Designing a minibinder against a peroxiredoxin

The target is a peroxiredoxin from Parenemella sanctibonifatiensis, from an enzyme family that reduces peroxides. Its site is mostly loops, flanked by a short stretch of helix.

Target sequence: MTASRLRLRDHHGVPVSWPPPGPTVVVAVPYAFTDVCASELDALDAALPELEAAGVTAYGLSCDAPYSQRAWAEQRGWRLELISDHWPHGALSRELGWFDEDRGCAVRGSAYADRGTVVWNETSADHRDIGGLVRRVLAARVG

Starting binder, 65 residues: GRKELIEFLKKYLPDFDEEEIKYIASIIQRIRSKELTKEQKELYKMHLREVVGEKGEELIEELKL

The predicted pose of the binder on its target:
């Protein structure tokens, strides 16, 4: 199976490899500047030391343009990198089955990938327990 | 809503393809959101002008954004 080679960048314009070469978790949110999405990404940002110690790269993702994401990240004080999936509109989100055509945004998708392969991919209609998600990612590193 | 906005944009911006029109619609929907501050809406307006080009300011005025 040929891996996708999307030309992704984070909110600072830094290239993002997808599929990723190493262990990576991505947490997608519908829109910048929303409290529910912010609380989920706050929790992911807070988990960065644990994830980094385990060799896991973490990204938030939304279909917002980079400068909206930068403003949001500055407001929240995040070190967390955010994939800007704005153009082609929702390209990574569509590949992962996370794009909501009716709203023009990502759904609450979560994925863990390693060595060019998506290991698991899930969506939620509701607020996610990011602490639990992080523990599951760290546990998957043992296997 | 979104369908009507997309139909308007197709007529207003005939040189943009369907994917571009849908993206522009999404930007406009963010500008119209009651959840955003005026300052946050200005970020989306700036992006809208960048995407649409010289018709951007006219579009903002036409839609009263």

The site includes the target's Y31–T34, C63–S68, H86–H89 and E101–C105. All structures and effects here were computed by comparing predicted interfaces, and none was measured. Mutations always refer to the binder, and the parent is the best design so far.

1. According to the structural model, E20L, Q40E and L48I together decreased binding. In the parent, E20 lay against target W87, Q40 lay against target F33, and L48 grazed target Y67. A new charge beside the F33 ring may have been unwelcome, but the variant could not be placed reliably.

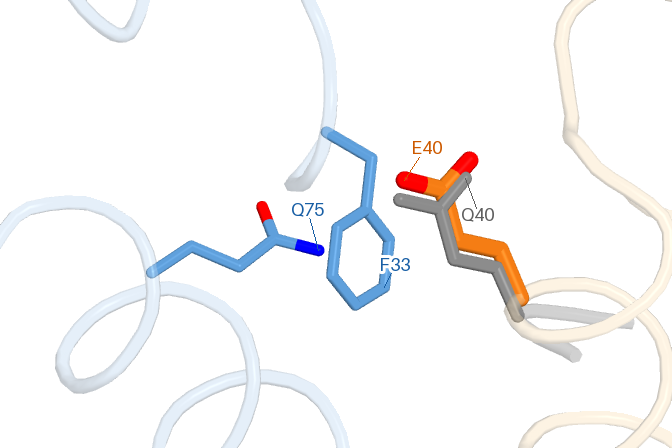
Q40E near target F33 and Q75, with the old side chain gray, the new one orange and target residues blue. Throughout, dashed lines are the polar contacts of just the one model drawn; the text counts only contacts that most of the models share.

2. Consider E20Q, Y23E and H47N, which worsened predicted binding. Binder Y23 had covered target H86, W87 and H89, while binder H47 hydrogen-bonded to target Y67. Glutamate is a poor substitute for a ring among aromatic neighbors, though the uncertain pose left that a guess.

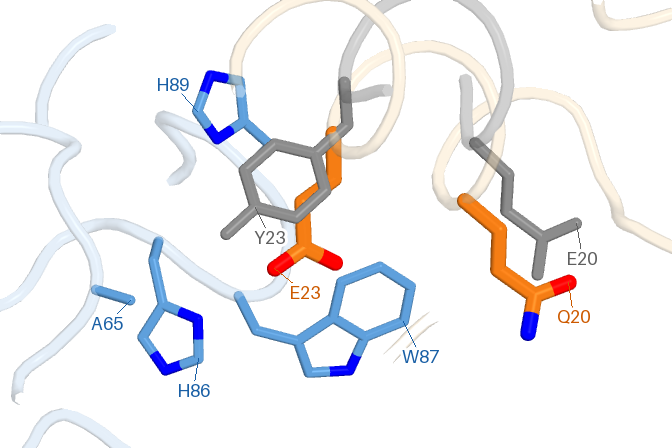
Y23E and E20Q with target A65, H86, W87 and H89.

3. R2S with R30Y gave a much looser predicted binder than the parent. Binder R2, in the first helix, had only skimmed the target's E101–G104. Binder R30, in the second, lay along target Y31 and hydrogen-bonded to the backbone of A32. Tyrosine probably could not reproduce that bond, but no dependable pose emerged.

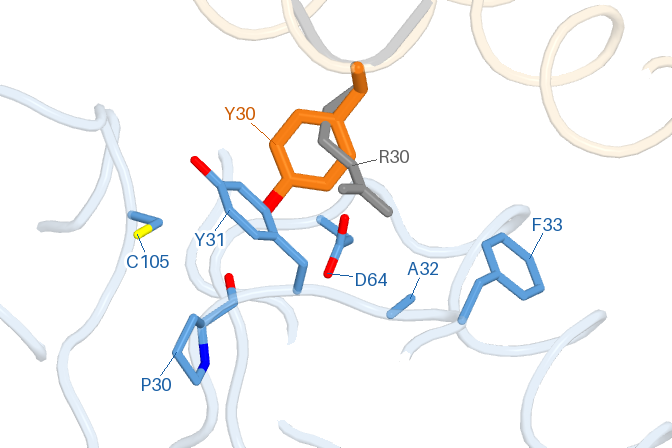
R30Y laid onto the parent's pose, near target Y31, A32 and F33.

4. The model suggested that E19R, R30T and L48W left affinity far lower than before. Binder E19 and L48 had been marginal, brushing target W87 and Y67 respectively. Threonine is much shorter than arginine and likely fell short of the target's A32 backbone, although the new contacts were unresolved.

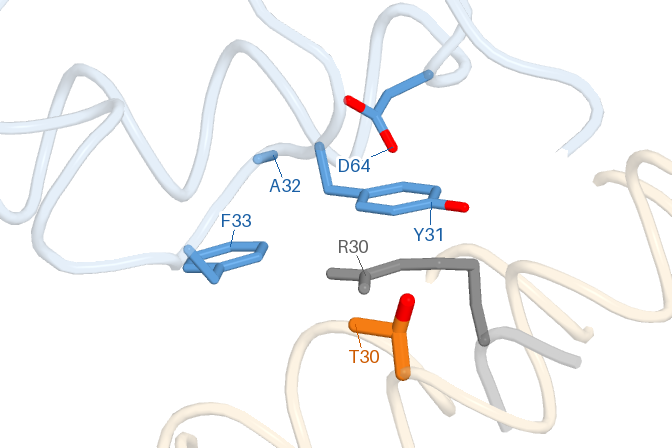
R30T with target Y31, A32, F33 and D64.

5. With E19A, S26G and E35H introduced, predicted affinity fell sharply. All had been light contacts: E19 with target W87, S26 with target H89, R103 and G104, and E35 with target T34. Those contacts did not explain the drop, and the pose was unclear. Glycine may have destabilized the binder's second helix.

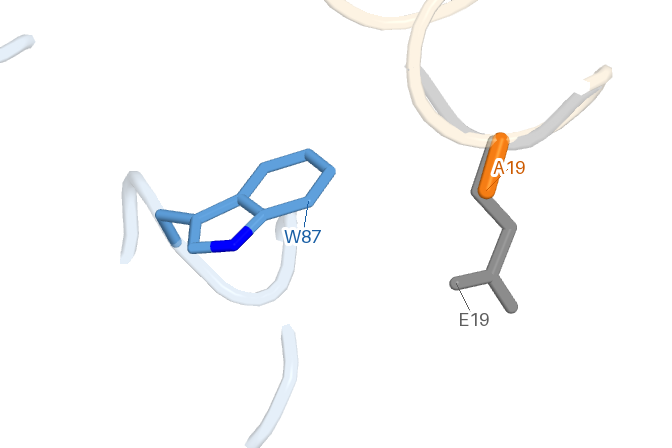
E19A laid onto the parent's pose, beside target W87.

6. According to the model, E19K with R30T greatly decreased binding. Again the complex was uncertain. As in trial 4, binder position 19 reversed its charge near target W87 while position 30 lost the arginine that reached target A32, so the two effects remained entangled.

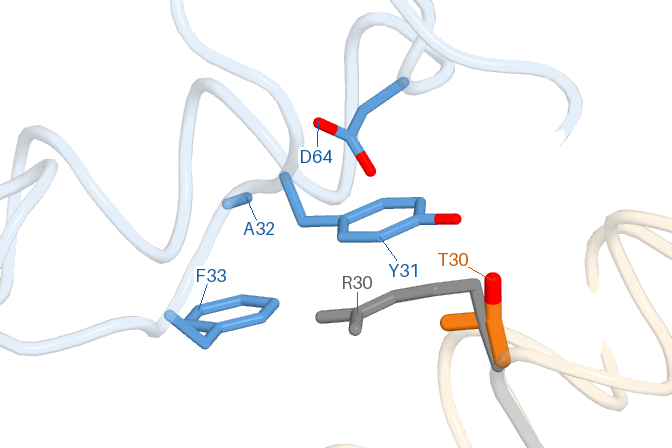
R30T laid onto the parent's pose, near target Y31, A32 and F33.

7. R30H with Q40G worsened predicted binding. Histidine can donate a hydrogen bond but lacks arginine's reach, and glycine removed the third-helix side chain that had rested on target F33. Either could have loosened the hold on the target's Y31–F33 loop, though the model found no convincing arrangement.

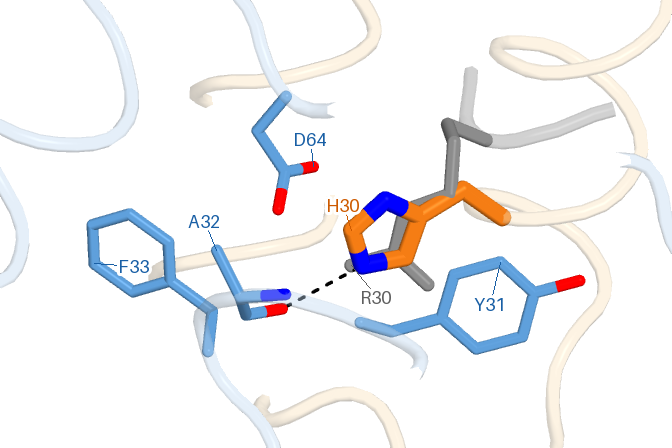
R30H with target Y31, A32, F33 and D64.

8. E20I with L43A made a far looser predicted binder than the parent. Binder L43 had bridged target F33 and Y67, and alanine probably left a gap between those rings. Isoleucine also brought a branched side chain to the position facing target W87. Without a trustworthy pose, neither could be singled out.

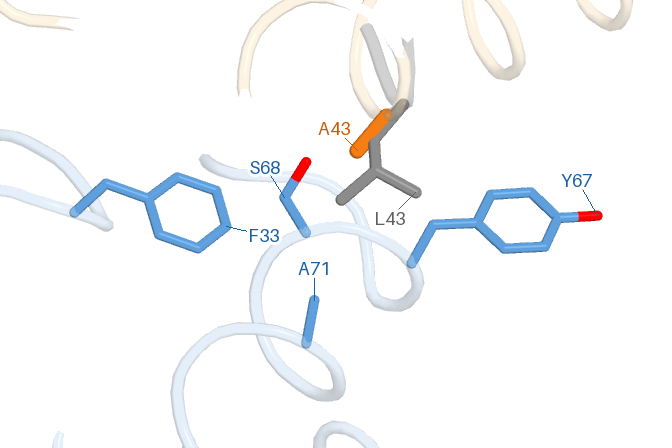
L43A among target F33, Y67, S68 and A71.

9. The model suggested that Y23W, S26F and H47D left affinity far higher than before. Binder W23 kept the tyrosine's partners and added target A65. Where serine had hardly made contact, binder F26 nestled against target Y31, C63, D64, H89 and G104. Binder D47 lost the histidine's hydrogen bonds to target Y67 and only brushed A65 and S68. Filling the space at position 26 seems the likeliest benefit, though it was not isolated. All three mutations were carried forward.

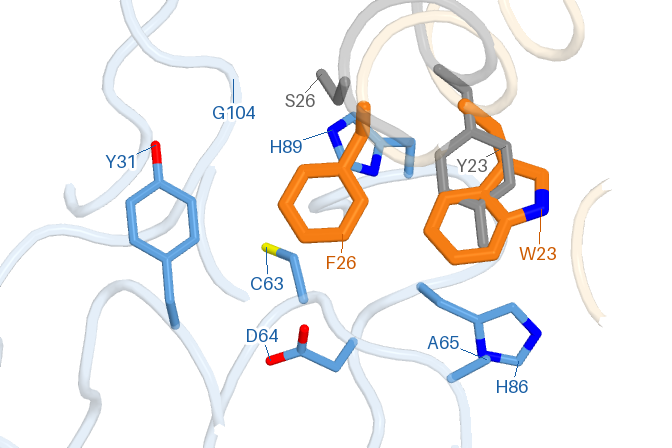
Y23W and S26F with target Y31, C63, D64, A65, H86, H89 and G104.

10. With E20R and R30L introduced, predicted affinity dropped steeply. Binder R20 still lay on target W87. Binder L30 still met target Y31, but leucine has no side-chain donor and the bond to the A32 backbone disappeared. Binder F26 also exchanged target D64 for C105. The result suggested that nonpolar contact alone was insufficient at position 30.

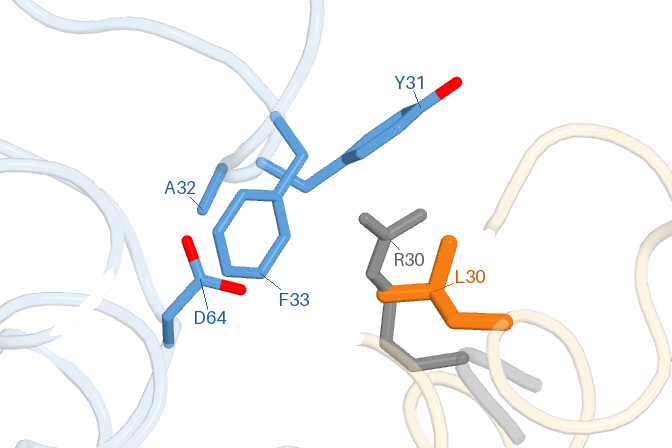
R30L with target Y31, A32, F33 and D64.

11. According to the model, E19R with W23F greatly decreased binding. Binder E19 had by now settled against target W87, whereas R19 sat close to target R94, where like charges probably repelled. Binder F23 retained target H86, W87 and H89 but lost A65. A new hydrogen bond from binder D47 to the target's Y67 backbone evidently did not compensate.

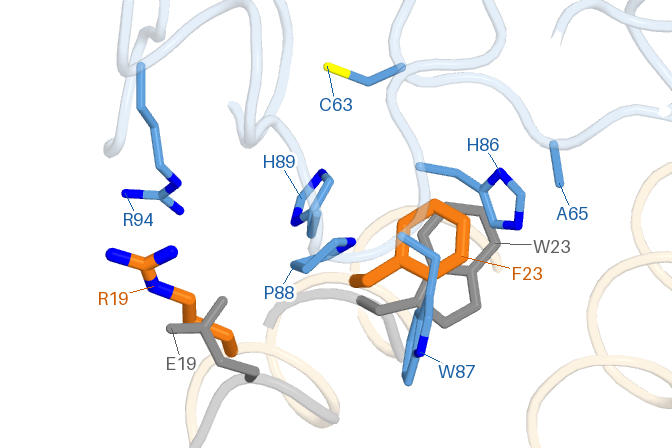
W23F and E19R with target A65, H86, W87, H89 and R94.

12. Consider E19D, E20L and Y44N, which made predicted binding much worse. Binder D19 and L20 both stayed on target W87, but binder W23 slipped off W87 and A65. Binder Y44 had contacted target F33, D64 and S68 and hydrogen-bonded to D64. The shorter asparagine lost that bond and merely grazed F33 and S68, a plausible source of the decline.

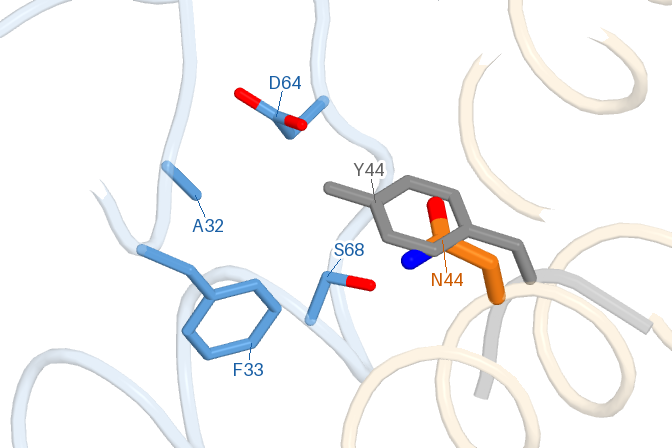
Y44N with target A32, F33, D64 and S68.

13. W23L with L43Y gave a tighter predicted binder than the parent. Binder L23 kept target H86 and H89 while giving up A65 and W87. At binder position 43, leucine had touched target F33, and tyrosine instead reached S68 and A71 on the target's helix. Binder F26 gained target C105, and D47 gained A65 and a bond to the Y67 backbone. The binder may have seated better overall. Both mutations were kept.

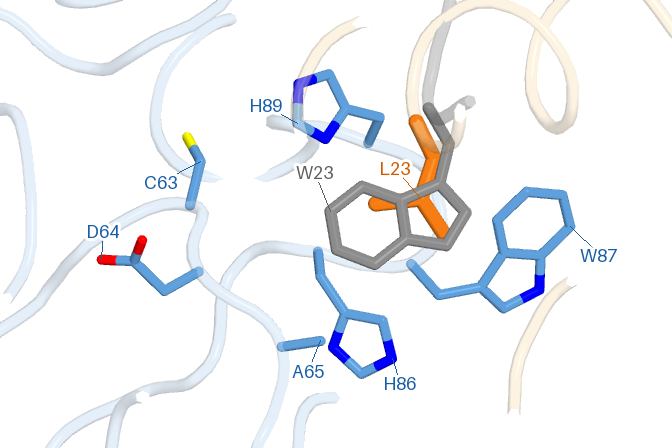
W23L with target A65, H86, W87 and H89.

14. The model suggested that E19M, E20F and D47H left affinity much lower. Binder M19 spread over target W87, P88 and H89, and F20 stayed on W87. Binder D47 had hydrogen-bonded to the backbone of target Y67 and S68 and to the S68 side chain. Histidine reached target H86 and bonded to Y67 through its own backbone, but lost the S68 bonds. Those may have mattered more than the added nonpolar surface.

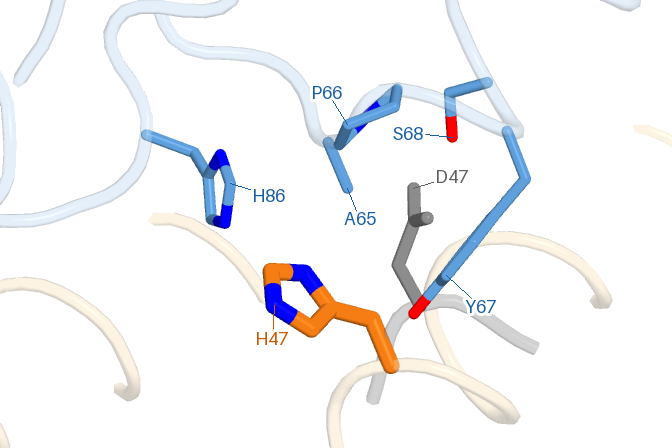
D47H with target A65, Y67, S68 and H86.

15. With Y44W, M46Q and E50W introduced, predicted affinity fell heavily. Binder M46 had rested on target Y67, which E50 only skimmed. Tryptophan at 44 removed the hydroxyl suited to target D64, and glutamine made the Y67 contact more polar. Both are possible causes, but the variant's placement was too uncertain to tell.

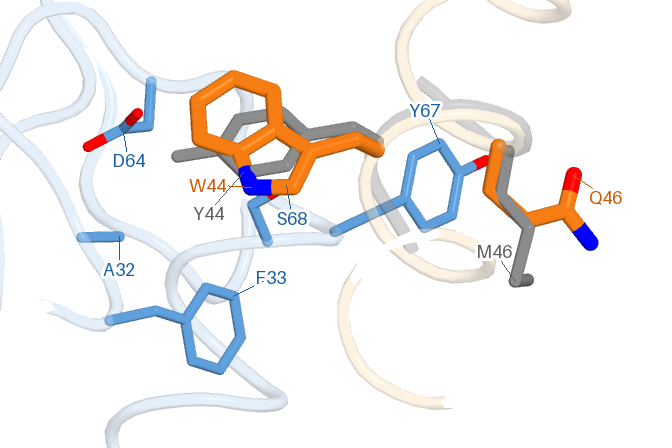
Y44W and M46Q with target F33, D64, Y67 and S68.

16. According to the model, D17E, E20S and D47E greatly decreased binding. Binder E17, in a loop, made no consistent contact, and S20 largely withdrew from target W87. Binder E47 kept target A65 but lost the aspartate's hydrogen bonds. The charge there was unchanged, so the extra methylene probably carried the carboxylate out of position.

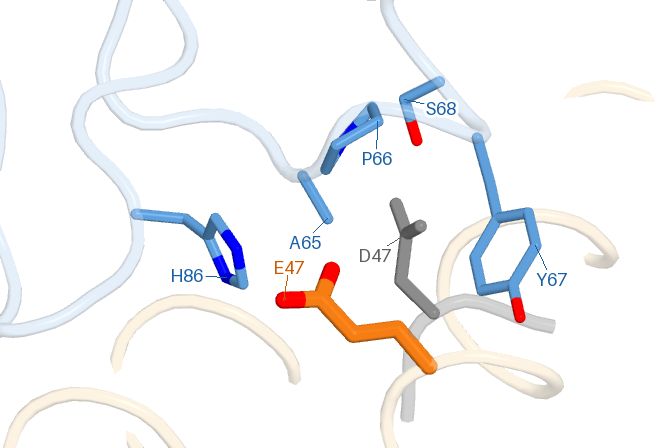
D47E with target A65, P66, Y67 and S68.

17. K22H, F26L and Q40L made predicted binding far worse. Binder H22 removed a positive charge near target R94 but only brushed H89 and E101, while binder L40 kept target F33. Binder L26 held target Y31, C63 and H89 but lost D64, G104 and C105, suggesting that leucine underfilled the space the ring had occupied.

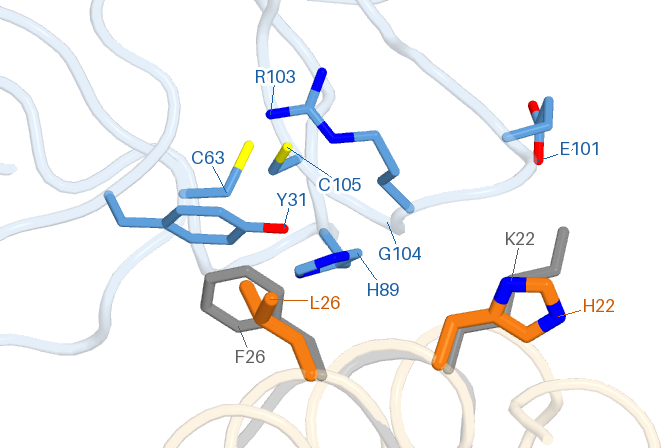
F26L and K22H with target Y31, C63, H89, E101, G104 and C105.

18. D17E with E20R produced a tighter predicted binder than the parent. Binder E17 now lay against target W87, which aspartate had only grazed, and R20 also rested there, where arginine can offer a cation–π interaction. Binder E19 gained a bond to the target's H89 backbone, and binder K22 no longer crowded target R94, though F26 lost target C63. Both mutations were kept. Each had appeared in a losing trial, which hints that their companions were responsible then.

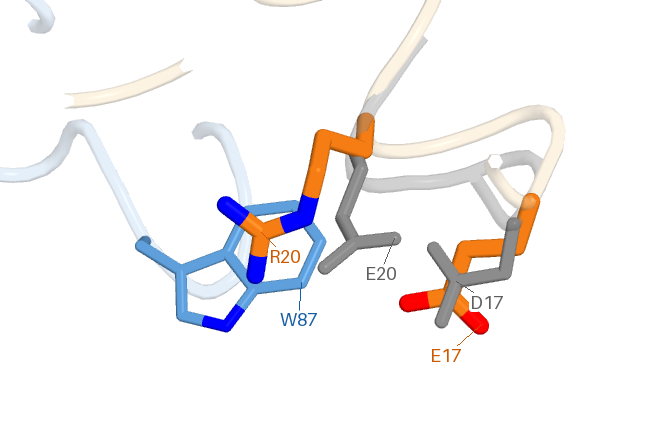
E20R and D17E beside target W87.

The design from trial 18 was the best overall, with a confidently modelled interface and much stronger predicted binding than the start. It carried D17E, E20R, Y23L, S26F, L43Y and H47D.

Final sequence: GRKELIEFLKKYLPDFEEERIKLIAFIIQRIRSKELTKEQKEYYKMDLREVVGEKGEELIEELKL

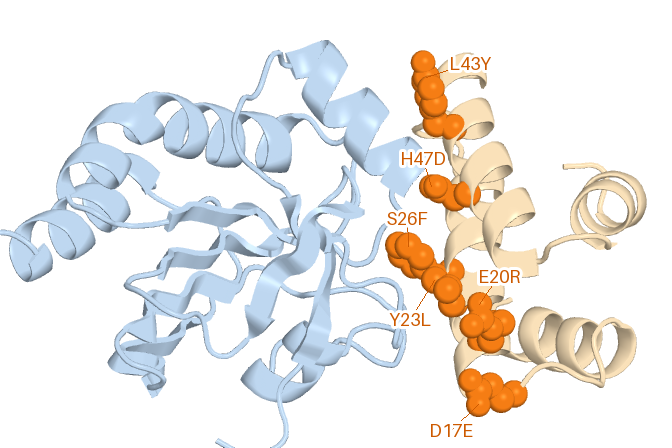
The final complex, with the target pale blue, the binder pale orange and the side chains that differ from the start as orange spheres.

Since mutations always came in groups, the preferences at individual positions are inferences. On the binder's second helix, the predictions favor phenylalanine at 26, filling the space among target Y31, D64, G104 and C105, and arginine at 30, lying along target Y31 and bonding to the A32 backbone. Leucine at 23 suffices against target H86, W87 and H89. Long, charged side chains suit the surroundings of target W87, with glutamate at binder positions 17 and 19 and arginine at 20, while binder K22 pairs with target E101.

On the third helix, the predictions favor tyrosine at 43 against target S68 and A71, tyrosine at 44 bonding to target D64, and a short aspartate at 47 bonding to the target's Y67–S68 backbone. Binder L36 and Q40 cover target F33, and binder M46 covers target Y67.

The predictions argue against shrinking binder F26, lengthening D47 or putting a positive charge at 19, near target R94. Every variant that replaced binder E19, R30 or Y44 also fared worse, and extra hydrophobic bulk around target W87 did not make up for lost hydrogen bonds elsewhere.